Side chains at the interface of a minibinder and a RelE/ParE toxin

The starting design is an 84-residue helical minibinder that lies across the strands of a bacterial RelE/ParE family toxin from a type II toxin-antitoxin system. Every binding verdict here, like every structure, comes from computation rather than measurement.

Target: MRRPTEWTNEFYLEDDGTSPVEEFLGSLDLKTRARFCWSMEQLRLRNVQAQEPLVRHLEGELWELREESRTNIYRIIYFFFTGRRIVFLHGFQKKPKRRRARSLKLPDDGI

Starting binder: SRLKEFLEDAFEADGISPRKWAFKVLKAIAKQQAKYLDDRSREEPIERYEKFTRNFRSLFEDDPEEVEELVKELVKLFKELLDE

Co-folded model of the target and the binder:
């Protein structure tokens, strides 16, 4: 029933066999990692039908998978590829703007 | 644009400039596409990658000559990967 529309999730692998997304997920606490596993499964099931707030279109074939845990915001960039593949490229924790107590002056390596 | 916003957020998080991130992402796409493409039908994939790359890079460059130089570099990389 689902064979023609069944999609698979893949992690992009560097030449040395490591995956930036797998390393990113491994750096997260277990609860947040579990949320991402759930979200990736939802994306697989919905595939090209997935829409906000789960995913957001960025440009051309590039998309972002969106997750949040309490005040932490996470993003993973991915794209749809031939053979019904969803290829996850890279992820990061977005820094929320925090100005409640005092702004920190971050060093900048500029010139 | 939404891609530009994404890359700016990635810079704030990881300290990797949006330009460096963009190059990293475009290189990864080239490697992934080259992994699955047939050697005999290269012109259309190369043209599609070139167009995609030009649109992507132009989000961060106001100088058309610099954009074209970067596009040529990435397309050359893609062609080299296809030859492997």

The binder's first helix sets L3, F6 and A10 along a patch running from target L58 to F92. Its second helix lays W21, V25 and I29 over target L62, I77, F79, L89 and H90, and the third adds F52 and F56 against target L62. Each mutant is made from the best design so far, the baseline, and all mutations are in the binder.

Together, F6Y, D9Q and V25E are predicted to make the design bind far worse. In the baseline, F6 nestles among target L58, E64, R75, I77 and F92, D9 forms a salt bridge with target K94, and V25 touches target L62. The mutant cannot be placed reliably. A carboxylate against leucine could be costly, but so could the added hydroxyl or the lost charge pair.

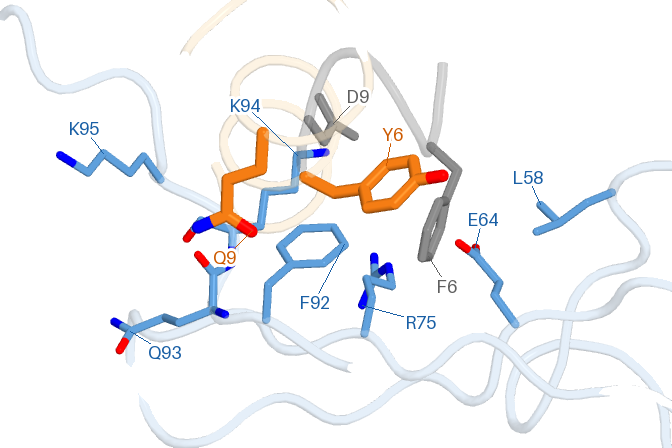
F6Y and D9Q overlaid on the baseline pose near target L58, F92 and K94, with old side chains gray, new ones orange and target residues blue. Each close-up shows one of several predicted models, with close polar atoms joined by dashes; the text follows the consensus of the predictions, so the two can differ.

The predicted effect of A10P is much weaker binding. Binder A10 rests on target F92 from within the first helix. Proline lacks the amide hydrogen a helix needs, so it probably distorts this stretch, though there is no dependable pose to check.

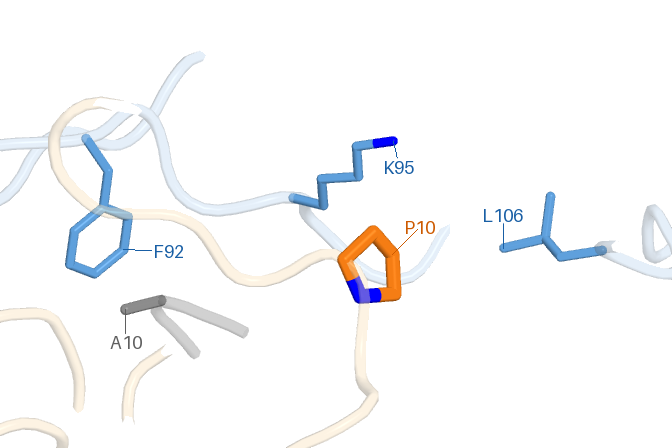
A10P overlaid on the baseline pose, beside target F92, K95 and L106.

With A13S, Q32N and Y36N, the modelled interaction loses strength against the baseline. Binder A13 originally meets target F92, Q32 lies on target F79 and V87, and Y36 leans on target F81 and R85. Shorter or more polar side chains may cover these largely hydrophobic spots less well, but the mutant's placement is uncertain.

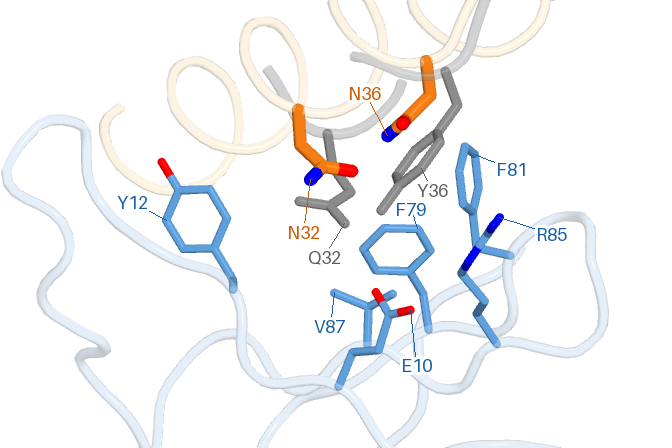
Q32N and Y36N overlaid on the baseline pose, near target F79, F81, R85 and V87.

The prediction for K31R suggests essentially unchanged binding. The lysine lies against target Y12 and pairs with target D15. Arginine does both and adds some packing on the aspartate, so either positive side chain seems to serve. The baseline keeps its lysine.

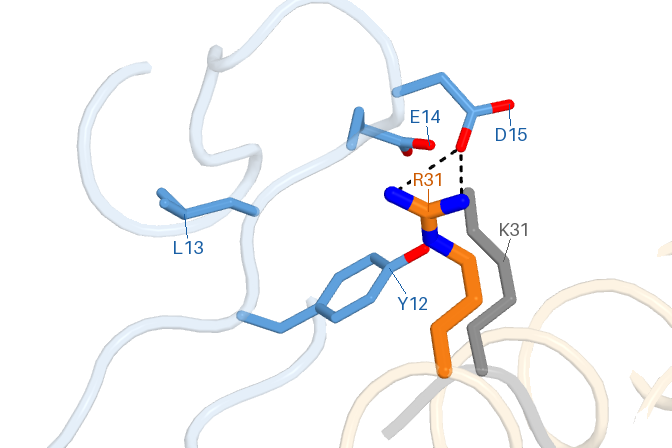
K31R beside target Y12 and D15.

In predicted binding, the A13S, Y36D and N55V mutant is impaired. Binder N55 only grazes target E59, while A13 and Y36 cover target F92 and F81, respectively. No clear pose emerges. Both mutants that alter positions 13 and 36 fall behind, which hints that at least one of them matters without saying which.

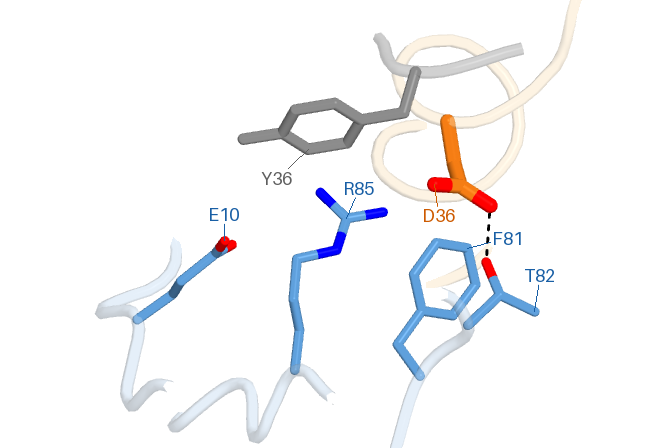
Y36D near target F81, T82 and R85.

The grip of the L3Q and Q33R mutant is expected to be far looser than before. Binder L3 sits against target L58 and E59, and Q33 against target F81. Trading leucine for an amide may weaken hydrophobic packing, and arginine may fit poorly by the ring, but the new contacts cannot be read with confidence.

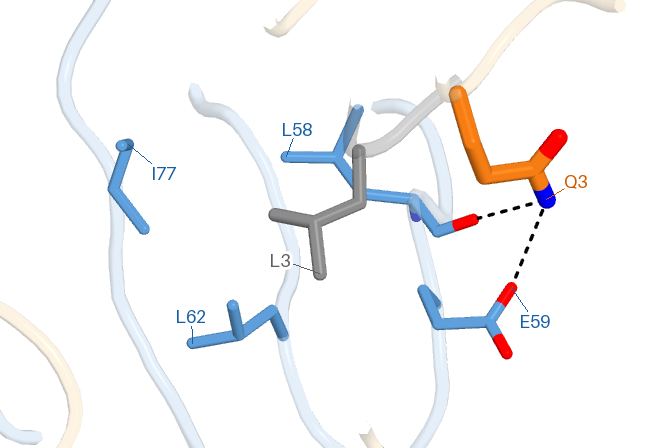
L3Q near target L58, E59 and L62.

F6N with V25F makes the design bind far worse in the model, with no settled pose. Asparagine removes the ring that spans target L58, I77 and F92, while phenylalanine adds bulk where valine met target L62. A cavity at one site or crowding at the other could each explain it.

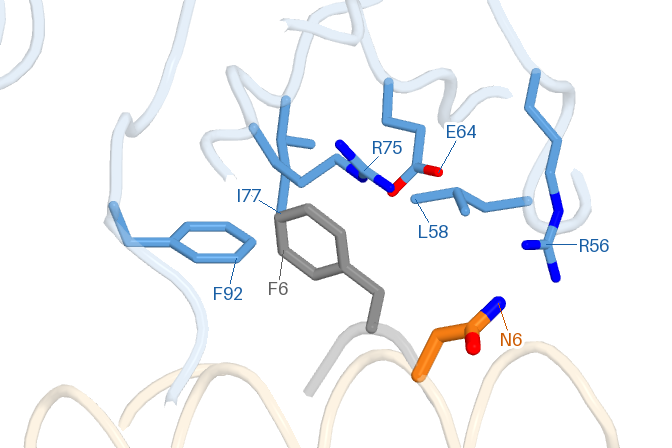
F6N among target L58, E64, R75, I77 and F92.

The expected effect of L3G, D9I and R48K is that binding gets much weaker. Glycine removes the side chain lying on target L58 and tends to loosen helices, and isoleucine cannot pair with target K94. Binder R48 hardly reaches target E61, so the first two are the likelier causes, although the mutant has no trustworthy pose.

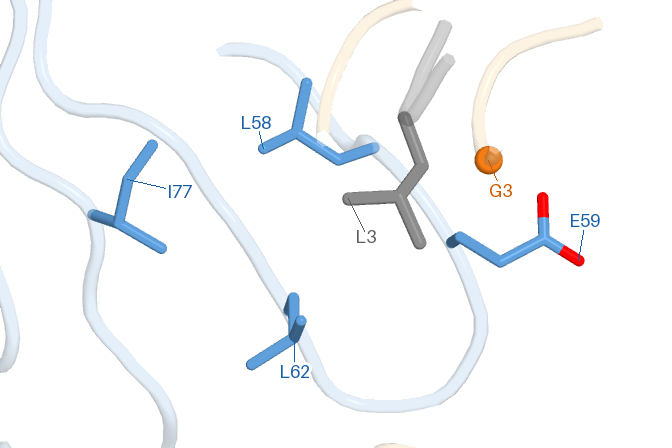
L3G near target L58, E59 and L62.

The computed interaction of the Q32E mutant keeps about the strength of the baseline. Glutamine lies on target F79 and V87. Glutamate meets target F81 and V87 and forms a salt bridge with target R85, but also comes close to target E10. Attraction and repulsion may cancel, and the starting design remains the baseline.

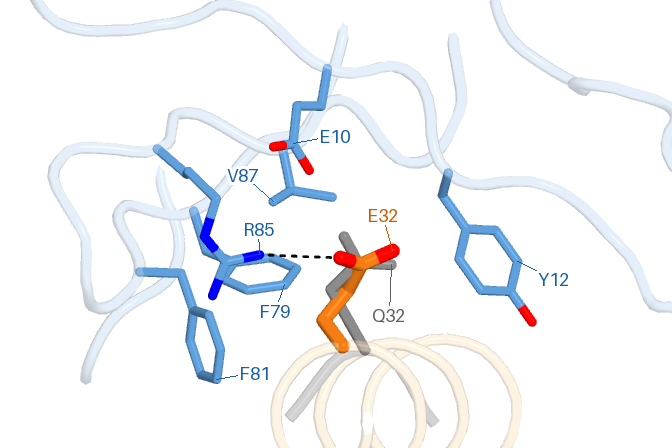
Q32E with target E10, F81, R85 and V87.

Modelling W21F, V25I and I29V suggests better binding. Where valine touched only target L62, isoleucine also reaches target I77 and L89. Its neighbours shrink: binder position 21 gives up target I77 but keeps H90, and position 29 gives up target L89 but keeps F79. The same hydrophobic surface is thus covered with redistributed bulk, perhaps more comfortably. No single mutation can take the credit, and all three enter the baseline.

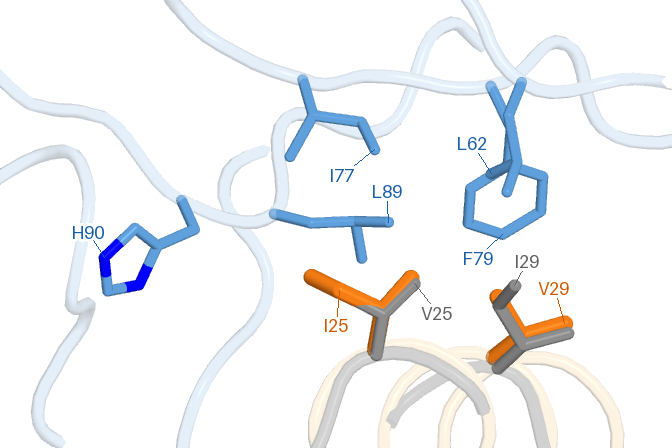
V25I and I29V with target L62, I77, F79 and L89.

As for L74A with F78E, predicted binding is improved. Both sit in the fourth helix, and neither has a persistent target contact before or after. Elsewhere, binder F21 moves from target H90 onto L62 and I77, and binder I16 takes up target H90. Binder Q32 leaves target F79, and binder Y36 leaves target F81. The helices may have resettled, but the contacts do not show why. Both mutations are carried forward.

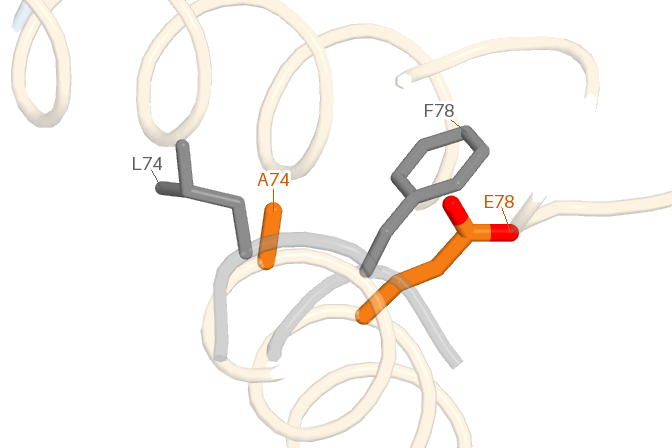
L74A and F78E, with the earlier binder overlaid on the mutant's pose and no target residue near enough to draw.

With D14L, I16T and K24E, the modelled grip is looser than before. In the baseline all three positions converge on target H90: D14 and K24 hydrogen-bond to it and I16 rests against it. Afterwards the leucine lies on target F92, the threonine has no lasting contact, and the glutamate only brushes the histidine, losing the lysine's packing on target Y12 and L89. The binder shifts, plausibly because this cluster has come apart.

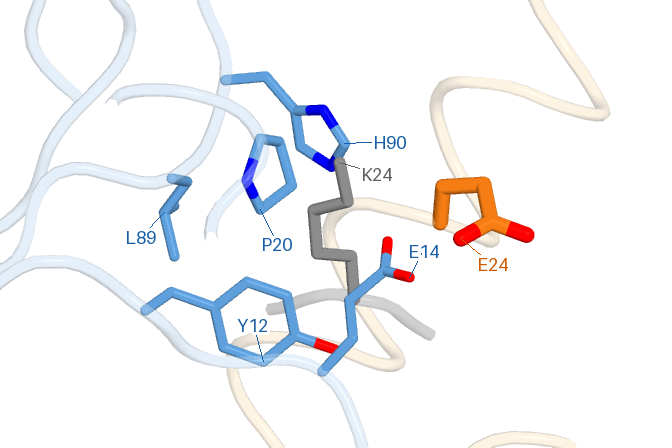
K24E near target Y12, E14, L89 and H90.

D14A and Q32N are computed to make the design bind far worse. Alanine loses the hydrogen bond to target H90. Asparagine still touches target F81 and V87, but lacks the hydrogen bonds that the longer glutamine makes to target E10 and R85 in this baseline. Either polar loss could matter, and binder F21 also slips off target L62.

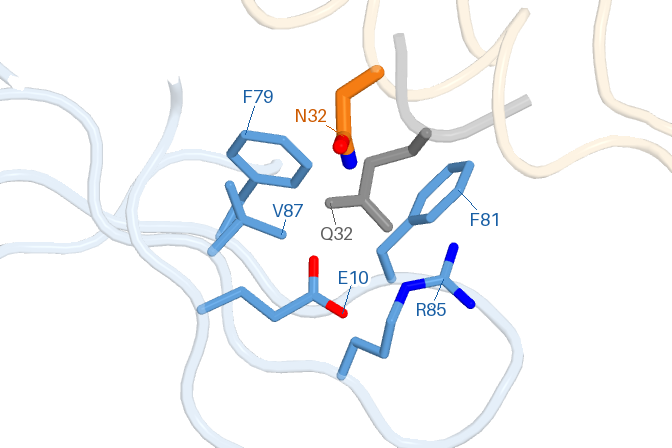
Q32N with target E10, F81, R85 and V87.

The predicted effect of R2Y and K27M is weaker binding. Tyrosine keeps the packing on target R56 and L58 and relieves a close approach of positive charges, but loses arginine's hydrogen bond to the backbone of target H57. Methionine gives up the lysine's hydrogen bond to target Y12 and salt bridge with target E14. These losses seem to outweigh any relief.

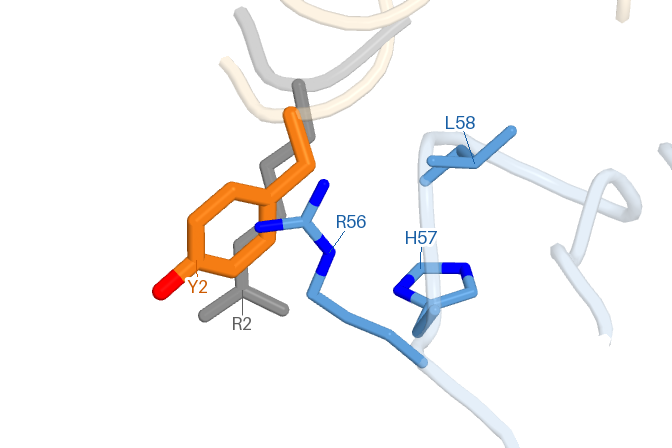
R2Y beside target R56, H57 and L58.

The predicted interaction of the A28M mutant gains strength over the baseline. From the second helix, alanine touches target Y12 and F79, and methionine keeps both while extending to target F81 and V87. Its flexible, nonpolar chain probably fills space that alanine left open. Nearby, binder F21 gains target L89 and binder K24 switches its hydrogen bond from target H90 to the L89 backbone. A28M joins the baseline.

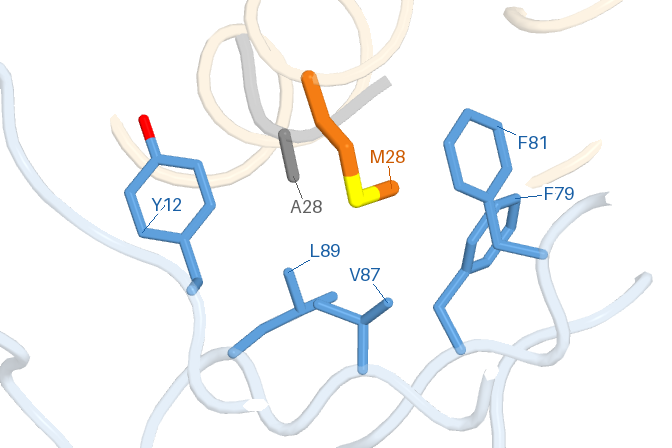
A28M among target Y12, F79, F81 and V87.

The F6Y mutant's grip is predicted to be far looser than before. Tyrosine has the same neighbours as phenylalanine, target L58, E64, R75, I77 and F92, yet the binder shifts: its I16 leaves target H90 and its F21 leaves target L62 and L89. The site may be unable to take a hydroxyl without displacing the rest of the interface. F6Y could therefore have contributed to the first mutant's result too, though the background differs.

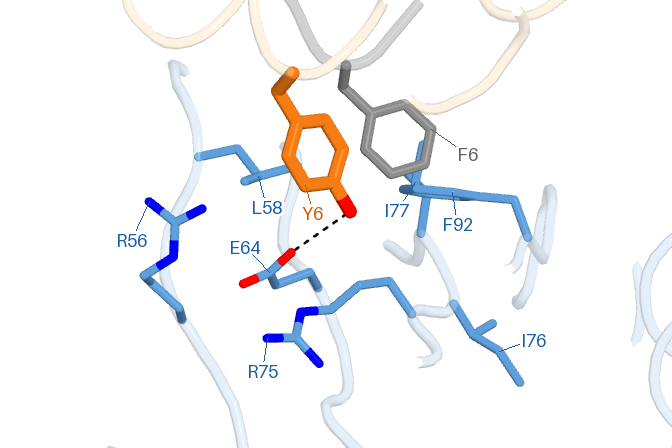
F6Y among target L58, E64, R75, I77 and F92.

The best design carries W21F, V25I, A28M, I29V, L74A and F78E. Its interface is modelled with confidence, and it is predicted to bind far better than the starting design.

Final binder: SRLKEFLEDAFEADGISPRKFAFKILKMVAKQQAKYLDDRSREEPIERYEKFTRNFRSLFEDDPEEVEELVKEAVKLEKELLDE

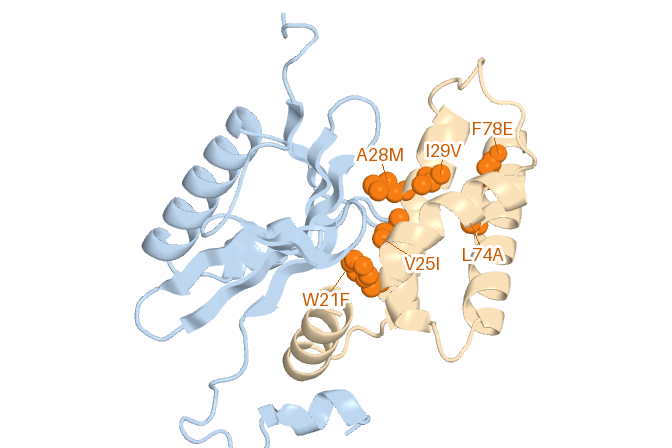
The final complex, with the target pale blue, the binder pale orange and side chains that differ from the start as orange spheres.

Against this target, the predictions favor closely fitted nonpolar side chains over the exposed strands. The clearest evidence is for phenylalanine at binder position 6, amid target L58, I77 and F92, and methionine at 28, reaching target F81 and V87. They also favor binder F21, I25 and V29 as a set, and A74 with E78 as a pair away from the interface.

Around that core, they favor keeping binder L3 on target L58, along with the polar links from binder R2, D9, D14, K24 and K27 to target H57, K94, H90, L89 and D15, respectively, although these were only changed in combination. In the starting design, position 31 accepts lysine or arginine and position 32 glutamine or glutamate. The predictions argue against tyrosine at 6 and proline at 10 and, less directly, against asparagine at 6 or 32, glutamate or phenylalanine at 25, and stripping the contacts around target H90.